# Design review: a nanobody against an archaeal HypC-family chaperone

The surface this nanobody covers combines tyrosine-bearing loops, neighbouring strands and a helix near the target's C-terminus. The target is an archaeal hydrogenase formation chaperone of the HypC/HybG/HupF family. Every structure and outcome here comes from computation, and none from an assay.

Target sequence: MCLAYPGKVVELKNKGAVALVDYGNQQREASNVLMHAKPGQWVLVQQKVIVQTLSKKEALESLDAWSEAAKEETKES

Starting nanobody: QVQLVESGGGLVQAGGSLRLSCVVSGSTFNVNLMGWYRQAPGKQRELVAAINSFGGTKYVDSVKGRFTISKDNAKKTVYLQMNSLKPEDTADYFCNLVDPLDGGYSVWGQGTQVTVSS

Modelled complex:
Amino acid sequence: MCLAYPGKVVELKNKGAVALVDYGNQQREASNVLMHAKPGQWVLVQQKVIVQTLSKKEALESLDAWSEAAKEETKES
Amino acid sequence: QVQLVESGGGLVQAGGSLRLSCVVSGSTFNVNLMGWYRQAPGKQRELVAAINSFGGTKYVDSVKGRFTISKDNAKKTVYLQMNSLKPEDTADYFCNLVDPLDGGYSVWGQGTQVTVSS
Repeated sequence: MCLAYPGKVVELKNKGAVALVDYGNQQREASNVLMHAKPGQWVLVQQKVIVQTLSKKEALESLDAWSEAAKEETKES
Repeated sequence: QVQLVESGGGLVQAGGSLRLSCVVSGSTFNVNLMGWYRQAPGKQRELVAAINSFGGTKYVDSVKGRFTISKDNAKKTVYLQMNSLKPEDTADYFCNLVDPLDGGYSVWGQGTQVTVSS
């Protein structure tokens, strides 16, 4: 099962109930009602809900692990 | 439909330099993990360099200090600058794209050959 790709909270909306999460070259909204993450925090999002916060170290380790996953040997569609 | 087209390969003498390009077409170039892999005849394909959506880079030890991966999001292009080339760098070089937010969608290019003569 693939781990969620980490994102970084850049903005809160709807009195903090919604977070705008940056993934580098794209931002997506996620519900913030479970974790109450703050701008600047790294997060994991599942089914459009922030389900976990990460330290910077954990986020970078996760991004590095995703770079390893890029060695897919066969094309997927 | 996403397509990757590599270019910039060729024949070069040891100590020389090449710059590979990988142009992405058929997508909005969303959140992407991009990488360069290489495969010599009879060998397994190996990661050479990767760049994540935040610009973080990773290199195989044998190319550190000699190769640099970079990207230009406006041109939807990923580059591999290869300096101080060695005959052992001879391989077919492939660009790879993964979109981690849309089910880990993965695409490979057709490759560009790099041949380093001694």

Numbering runs sequentially along each chain and follows no antibody scheme. At the start, the binder's CDR1 loop lies along target Tyr5, Asn25 and Gln26. In CDR2, Ser53 hydrogen bonds to target Tyr5, and Phe54 sits among target Asp22, Tyr23, Gly24, Trp42 and Leu63. CDR3 reaches target Tyr5, Tyr23, Arg28 and Trp66.

All changes are in the binder. Each variant is built on, and compared with, the incumbent, the best design so far.

## The binder loops around target Tyr23 and Asn25

Against the target, the variant with glycine in place of Asn96 and threonine in place of Leu101 is predicted to perform far worse than the incumbent. Asn96 only grazes target Ala70, while Leu101 rests against target Tyr23 and Arg28. The variant has no reliable placement on the target. A looser CDR3 or a smaller nonpolar contact could each be responsible.

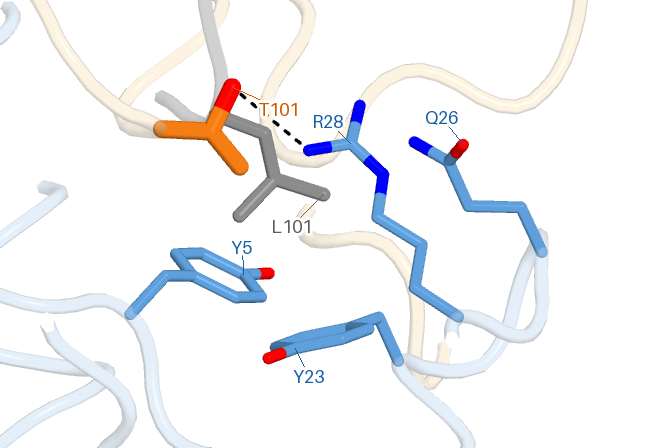
Threonine in place of Leu101 near target Tyr23 and Arg28, with the old side chain gray, the new one orange and target residues blue. Dashes in these pictures mark polar contacts in a single prediction; a bond that most other predictions lack is treated as absent in the text.

With leucine in place of Phe54, the computed outcome is strongly negative for binding. The phenylalanine spans target Asp22 to Gly24, Trp42 and Leu63, and without it no convincing complex emerges. Leucine is also hydrophobic, which suggests that this pocket needs the ring's size and flat shape as well.

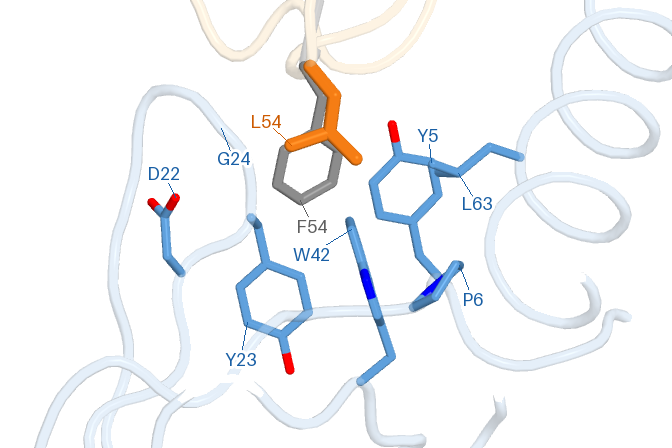
Leucine in place of Phe54, laid onto the earlier design's pose, among target Tyr23, Trp42 and Leu63.

Modelled binding with valine in place of Asn32 moves neither up nor down. The asparagine brushes target Asn25 and the valine makes no lasting contact, so little seems to be lost or gained. The starting design remains the incumbent.

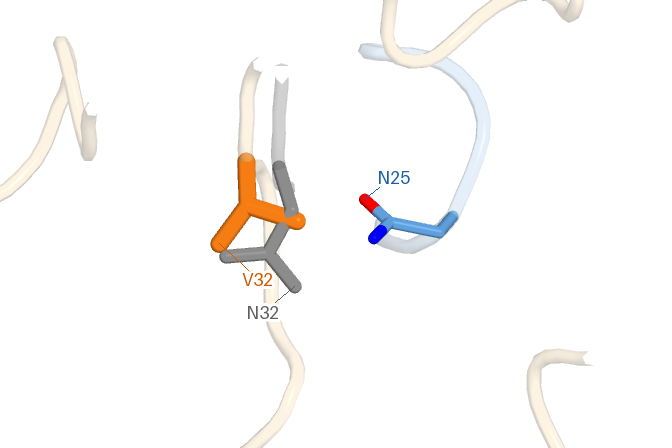
Valine in place of Asn32, near target Asn25.

Against the incumbent, glycine in place of Ser53 likely loses heavily on predicted binding. Ser53 hydrogen bonds to target Tyr5 through both backbone and side chain, and also to the backbone of target Tyr23. The variant cannot be placed with confidence, plausibly because glycine removes the hydroxyl and makes the loop more flexible.

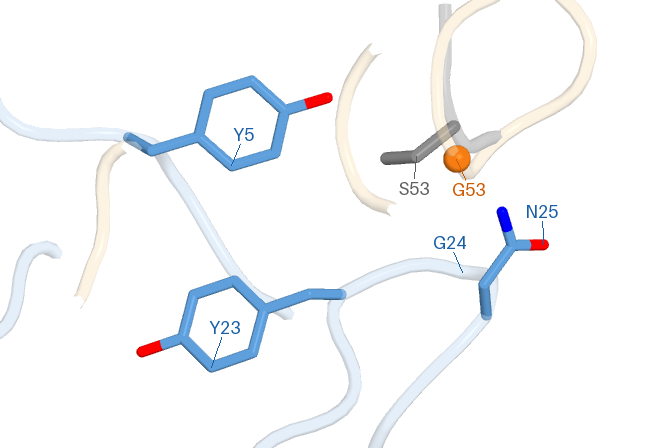
Glycine in place of Ser53, near target Tyr5, Tyr23, Gly24 and Asn25.

The variant with tyrosine in place of Phe29 and aspartate in place of Phe54 is predicted to perform far worse. Phe29 bonds to target Asn25 through its backbone, which tyrosine could in principle preserve. Aspartate would bring a negative charge into the ring's pocket, beside target Asp22. That is the likelier reason no dependable pose appears, though the changes are not separated.

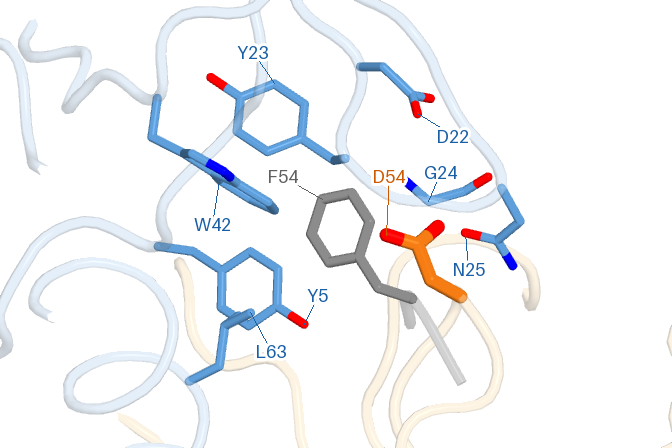
Aspartate in place of Phe54, laid onto the earlier design's pose, near target Asp22, Trp42 and Leu63.

## The far end of CDR3

For lysine in place of Tyr105, the computed outcome is negative for binding. Neither side chain holds a steady contact with the target. Elsewhere, binder Asp102 loses its salt bridge to target Arg28, while binder Leu47 gains contact with target Lys71. The effect may therefore be indirect, through the shape of CDR3.

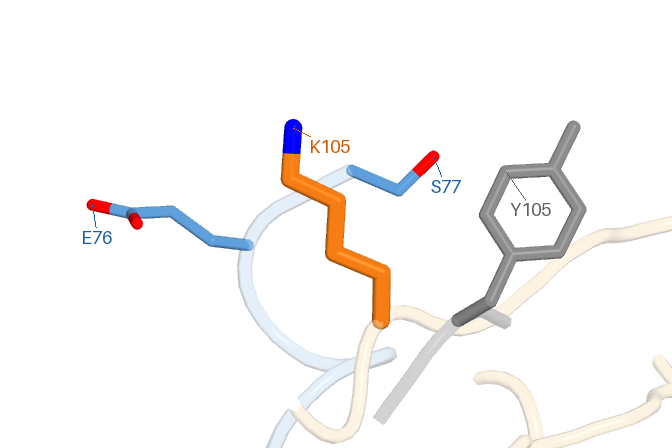
Lysine in place of Tyr105, with target Glu76 and Ser77.

With glutamate in place of Asn32 and isoleucine in place of Val107, modelled binding stays about level. Glutamate skims target Asn25 much as asparagine does, and position 107 has no regular partner in either form. Both side chains appear peripheral, and neither change is kept.

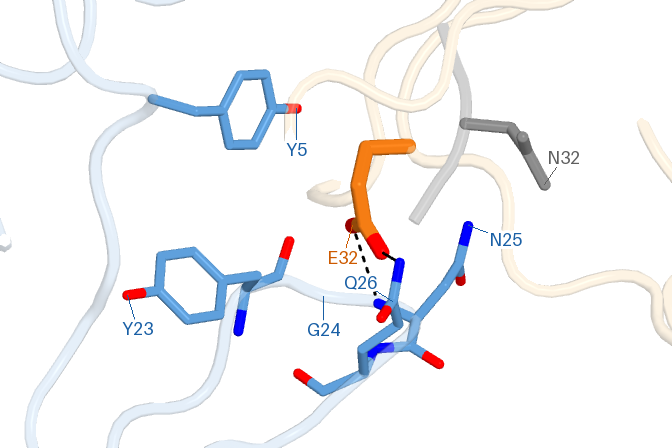
Glutamate in place of Asn32, near target Tyr5, Asn25 and Gln26.

## Along the target's helix

Leucine in place of Asn52, with arginine in place of Phe54, likely loses by a wide margin on predicted binding. Asn52 makes only glancing contact with target Tyr5, Leu63 and Ser67, and the variant finds no trustworthy pose. A long, charged arginine probably suits the phenylalanine's pocket poorly, but the leucine may contribute.

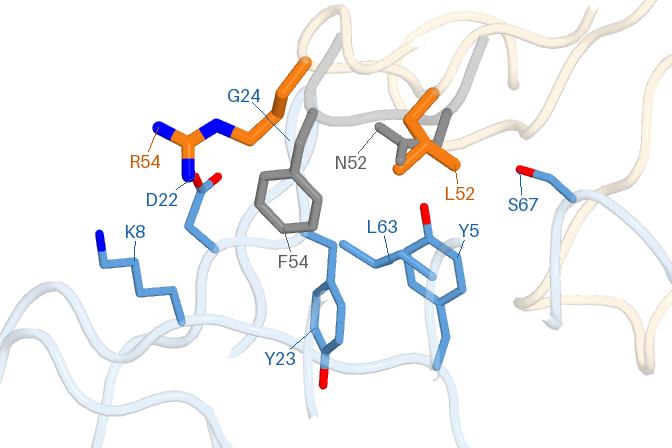
Arginine in place of Phe54 and leucine in place of Asn52, laid onto the earlier design's pose, near target Tyr5, Tyr23, Leu63 and Ser67.

The variant with valine in place of Asn32 and arginine in place of Val98 is predicted to perform better than the incumbent. Val98 hardly reaches target Ala70, whereas arginine lies against it and hydrogen bonds to the backbone of target Trp66. Carbonyls exposed at the end of a helix are natural partners for arginine.

Val32 now meets target Tyr5, and binder Ser53 and Leu101 gain contact with target Asn25 and Gln26 respectively, while binder Val31 loses its packing. Because Val32 alone is neutral, arginine probably drives the gain, though the two may cooperate. Both carry forward.

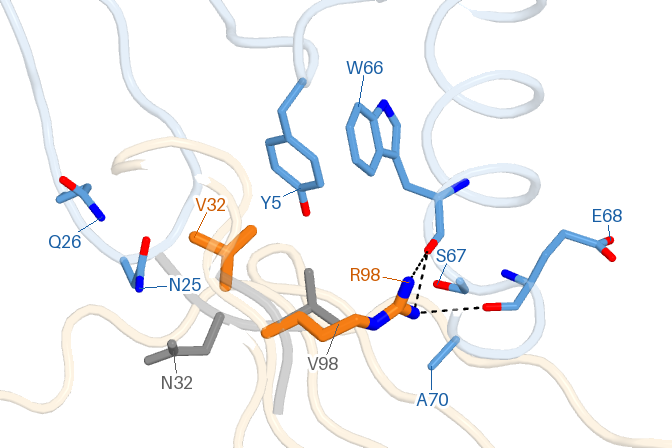
Arginine in place of Val98 and valine in place of Asn32, with target Tyr5, Asn25, Trp66 and Ala70.

For glutamine in place of Arg98 and alanine in place of Pro100, the computed outcome is negative for binding. Glutamine keeps the contact with target Ala70 but lacks the bond to the target's Trp66 backbone. Alanine still touches target Tyr5 and Trp66. Among other shifts, binder Lys58 loses a salt bridge to target Asp64. The result fits a useful role for arginine, without excluding a cost from the smaller alanine.

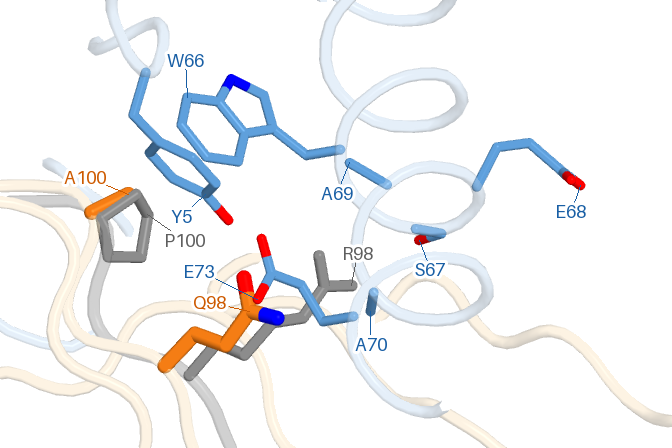
Glutamine in place of Arg98 and alanine in place of Pro100, near target Tyr5, Trp66 and Ala70.

Modelled binding moves upward with valine in place of Leu33 and tyrosine in place of Gly56. Position 33 stays against target Tyr5 and trades target Trp66 for Ser67. Where glycine has no stable contact, tyrosine covers target Leu60 and Leu63. Binder Val31 regains packing with target Tyr5 and Tyr23 but loses its backbone bond to target Asn25. Burying the helix's leucines is a plausible benefit, although neither change is tested alone. Both join the incumbent.

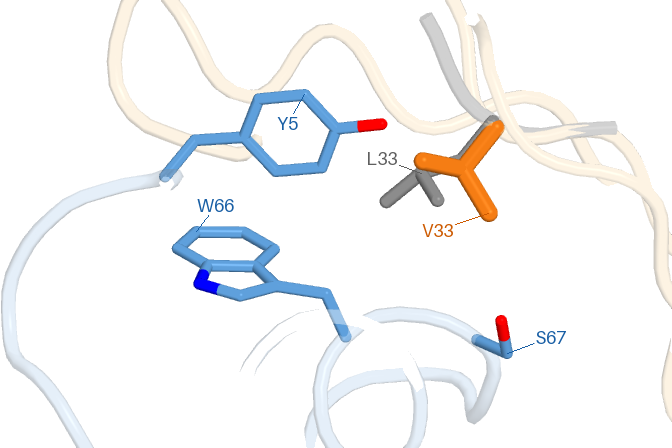
Valine in place of Leu33, near target Tyr5, Trp66 and Ser67.

## The pocket at target Trp42

Against this incumbent, valine in place of Phe54 likely loses heavily on predicted binding. The ring now touches target Tyr5 as well as its earlier partners. The variant has no credible placement, and a short, branched side chain probably cannot span the pocket.

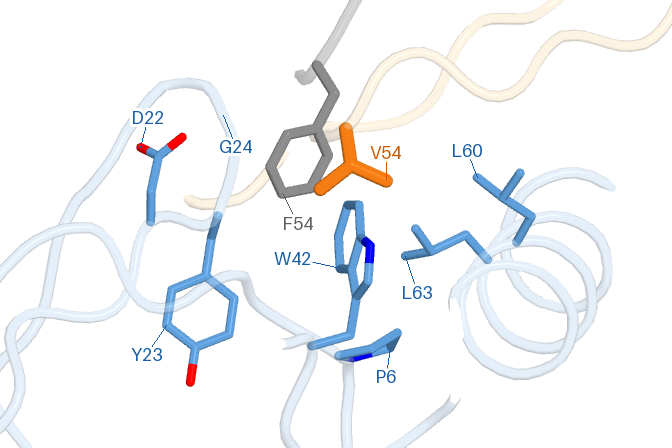
Valine in place of Phe54, among target Asp22, Tyr23, Trp42 and Leu63.

The variant with leucine in place of Phe54, now on the updated background, is predicted to perform far worse. Once more the complex is uncertain, so the added contacts along the target's helix apparently cannot compensate for the missing ring.

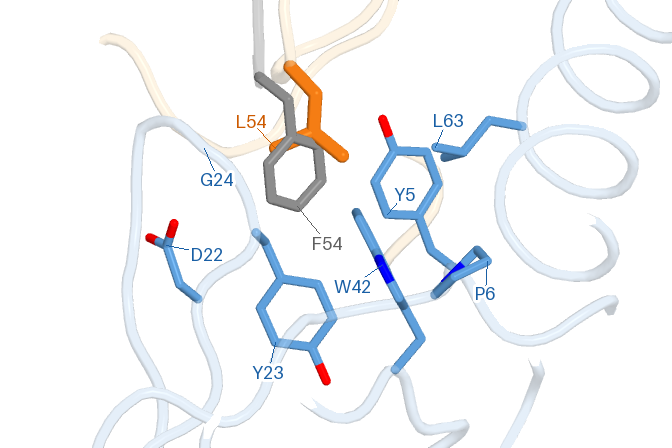
Leucine in place of Phe54, among target Tyr5, Tyr23, Trp42 and Leu63.

With tyrosine in place of both Ser53 and Phe54, the computed outcome is strongly negative for binding. No reliable pose remains. A bulky residue at 53 could disrupt the bonds to target Tyr5 and Tyr23, and an added hydroxyl at 54 could crowd the pocket. Whether tyrosine at 54 alone is tolerated stays open.

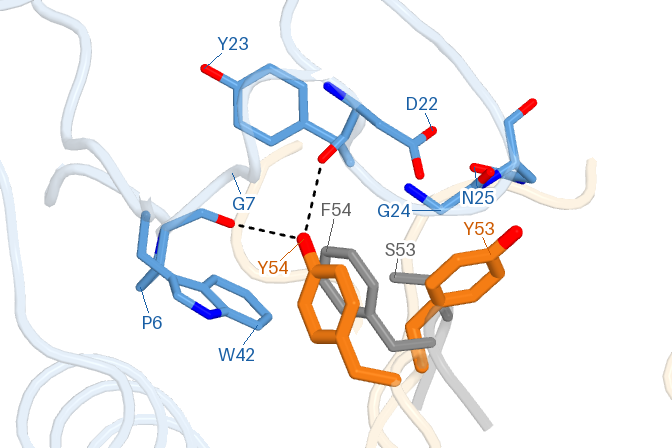
Tyrosine in place of both Ser53 and Phe54, near target Asp22, Tyr23, Asn25 and Trp42.

Modelled binding falls sharply with phenylalanine in place of Asn30 and leucine in place of Phe54. In the incumbent, the Asn30 backbone bonds to target Asn25, but the variant's contacts cannot be assigned with confidence. Leucine at 54 produces such a loss by itself, so this says little about position 30.

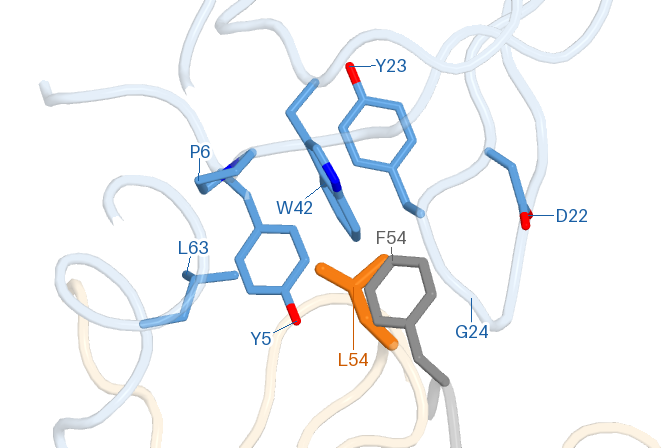
Leucine in place of Phe54, beside target Asp22, Tyr23, Trp42 and Leu63.

## CDR2 and CDR3 around target Tyr5 and Trp66

Glutamine in place of Asn52, with phenylalanine in place of Leu101, likely loses by a large margin on predicted binding. Glutamine turns faint contacts into hydrogen bonds with target Tyr5, Ser67 and the Leu63 backbone. Phenylalanine stays against target Tyr23 and Arg28 but loses target Tyr5, and framework contacts shift around target Glu68 to Ala70. These contacts do not explain so large a drop, and extra hydrogen bonds are no guarantee of improvement.

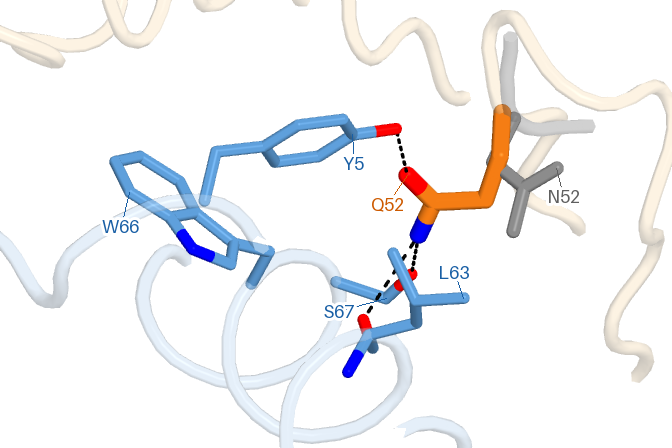
Glutamine in place of Asn52, with target Tyr5, Leu63, Trp66 and Ser67.

The variant with valine in place of Phe54 and tryptophan in place of Arg98 is predicted to perform far worse. It removes both the pocket-filling ring and the arginine that now bonds to the backbone of target Trp66 and Glu68, and no convincing complex forms. Valine at 54 is enough for such a loss, leaving the tryptophan's effect unknown.

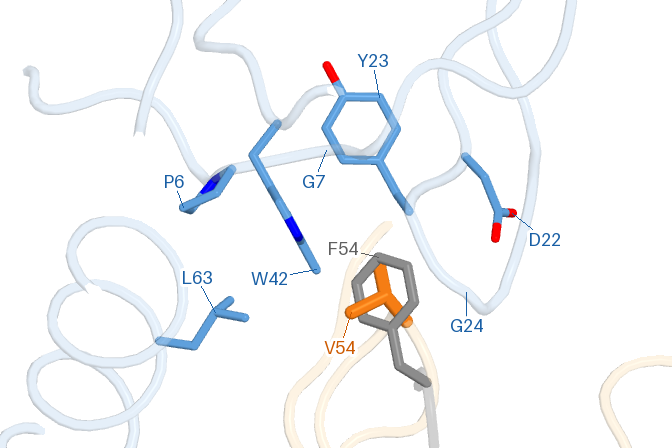
Valine in place of Phe54, near target Pro6, Tyr23, Trp42 and Leu63.

For valine in place of Pro100, the computed outcome is positive for binding. Both side chains lie against target Tyr5 and Trp66, and binder Val33 and Leu101 actually lose contact with target Tyr5, so the contacts do not account for the gain. Valine may fit the aromatic surface better or relax the loop's backbone. The change is kept.

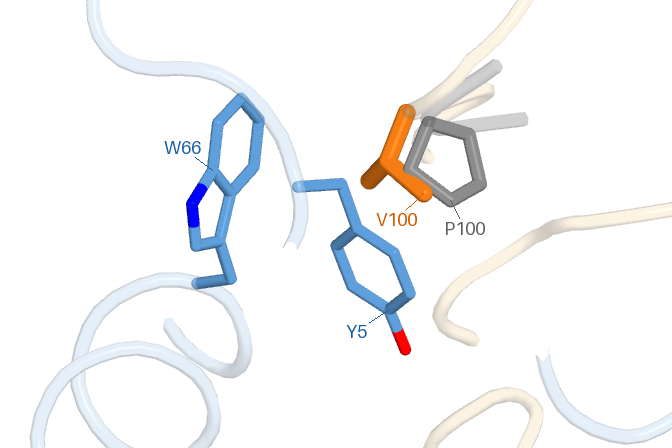
Valine in place of Pro100, beside target Tyr5 and Trp66.

## The whole interface

The best design overall carries Val32, Val33, Tyr56, Arg98 and Val100. It is predicted to bind far better than the start, and its interface is modelled with confidence.

Final nanobody: QVQLVESGGGLVQAGGSLRLSCVVSGSTFNVVVMGWYRQAPGKQRELVAAINSFGYTKYVDSVKGRFTISKDNAKKTVYLQMNSLKPEDTADYFCNLRDVLDGGYSVWGQGTQVTVSS

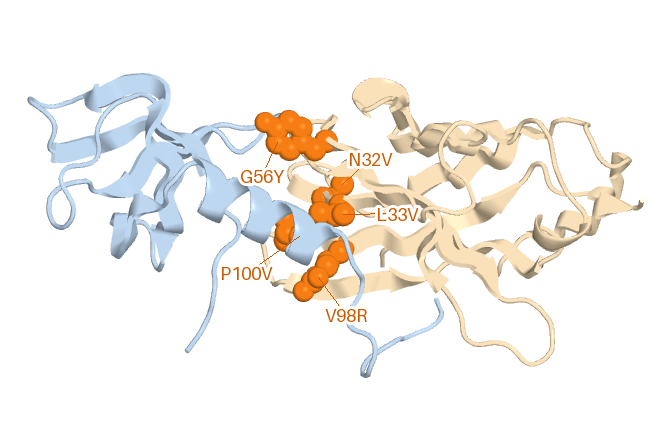
The final complex, with the target pale blue, the binder pale orange and side chains that differ from the start as orange spheres.

The predictions favor a CDR2 that keeps phenylalanine at 54, in the pocket lined by target Tyr23, Trp42 and Leu63, and a small hydrogen-bonding serine at 53. They also favor valine over proline at 100, against target Tyr5 and Trp66. Single changes support each of these preferences.

Paired changes point to a long hydrogen-bond donor, arginine, at binder position 98, and to tyrosine at 56 over the target's helix leucines, together with valine at 33. The final model also has CDR1 backbone bonds to target Asn25 and binder Leu101 against target Tyr23. Salt bridges link binder Asp102 to target Arg28, binder Lys58 to target Asp64 and Glu68, and binder Arg45 to target Glu76, though none is tested directly.

The predictions disfavor aliphatic residues at binder position 54, and probably charged ones, along with glycine at 53, lysine at 105 and paired tyrosines at 53 and 54. Replacing binder Leu101 calls for caution, since both variants that do so fare far worse, each with a second change. Binder positions 32 and 107 appear to tolerate the substitutions tried.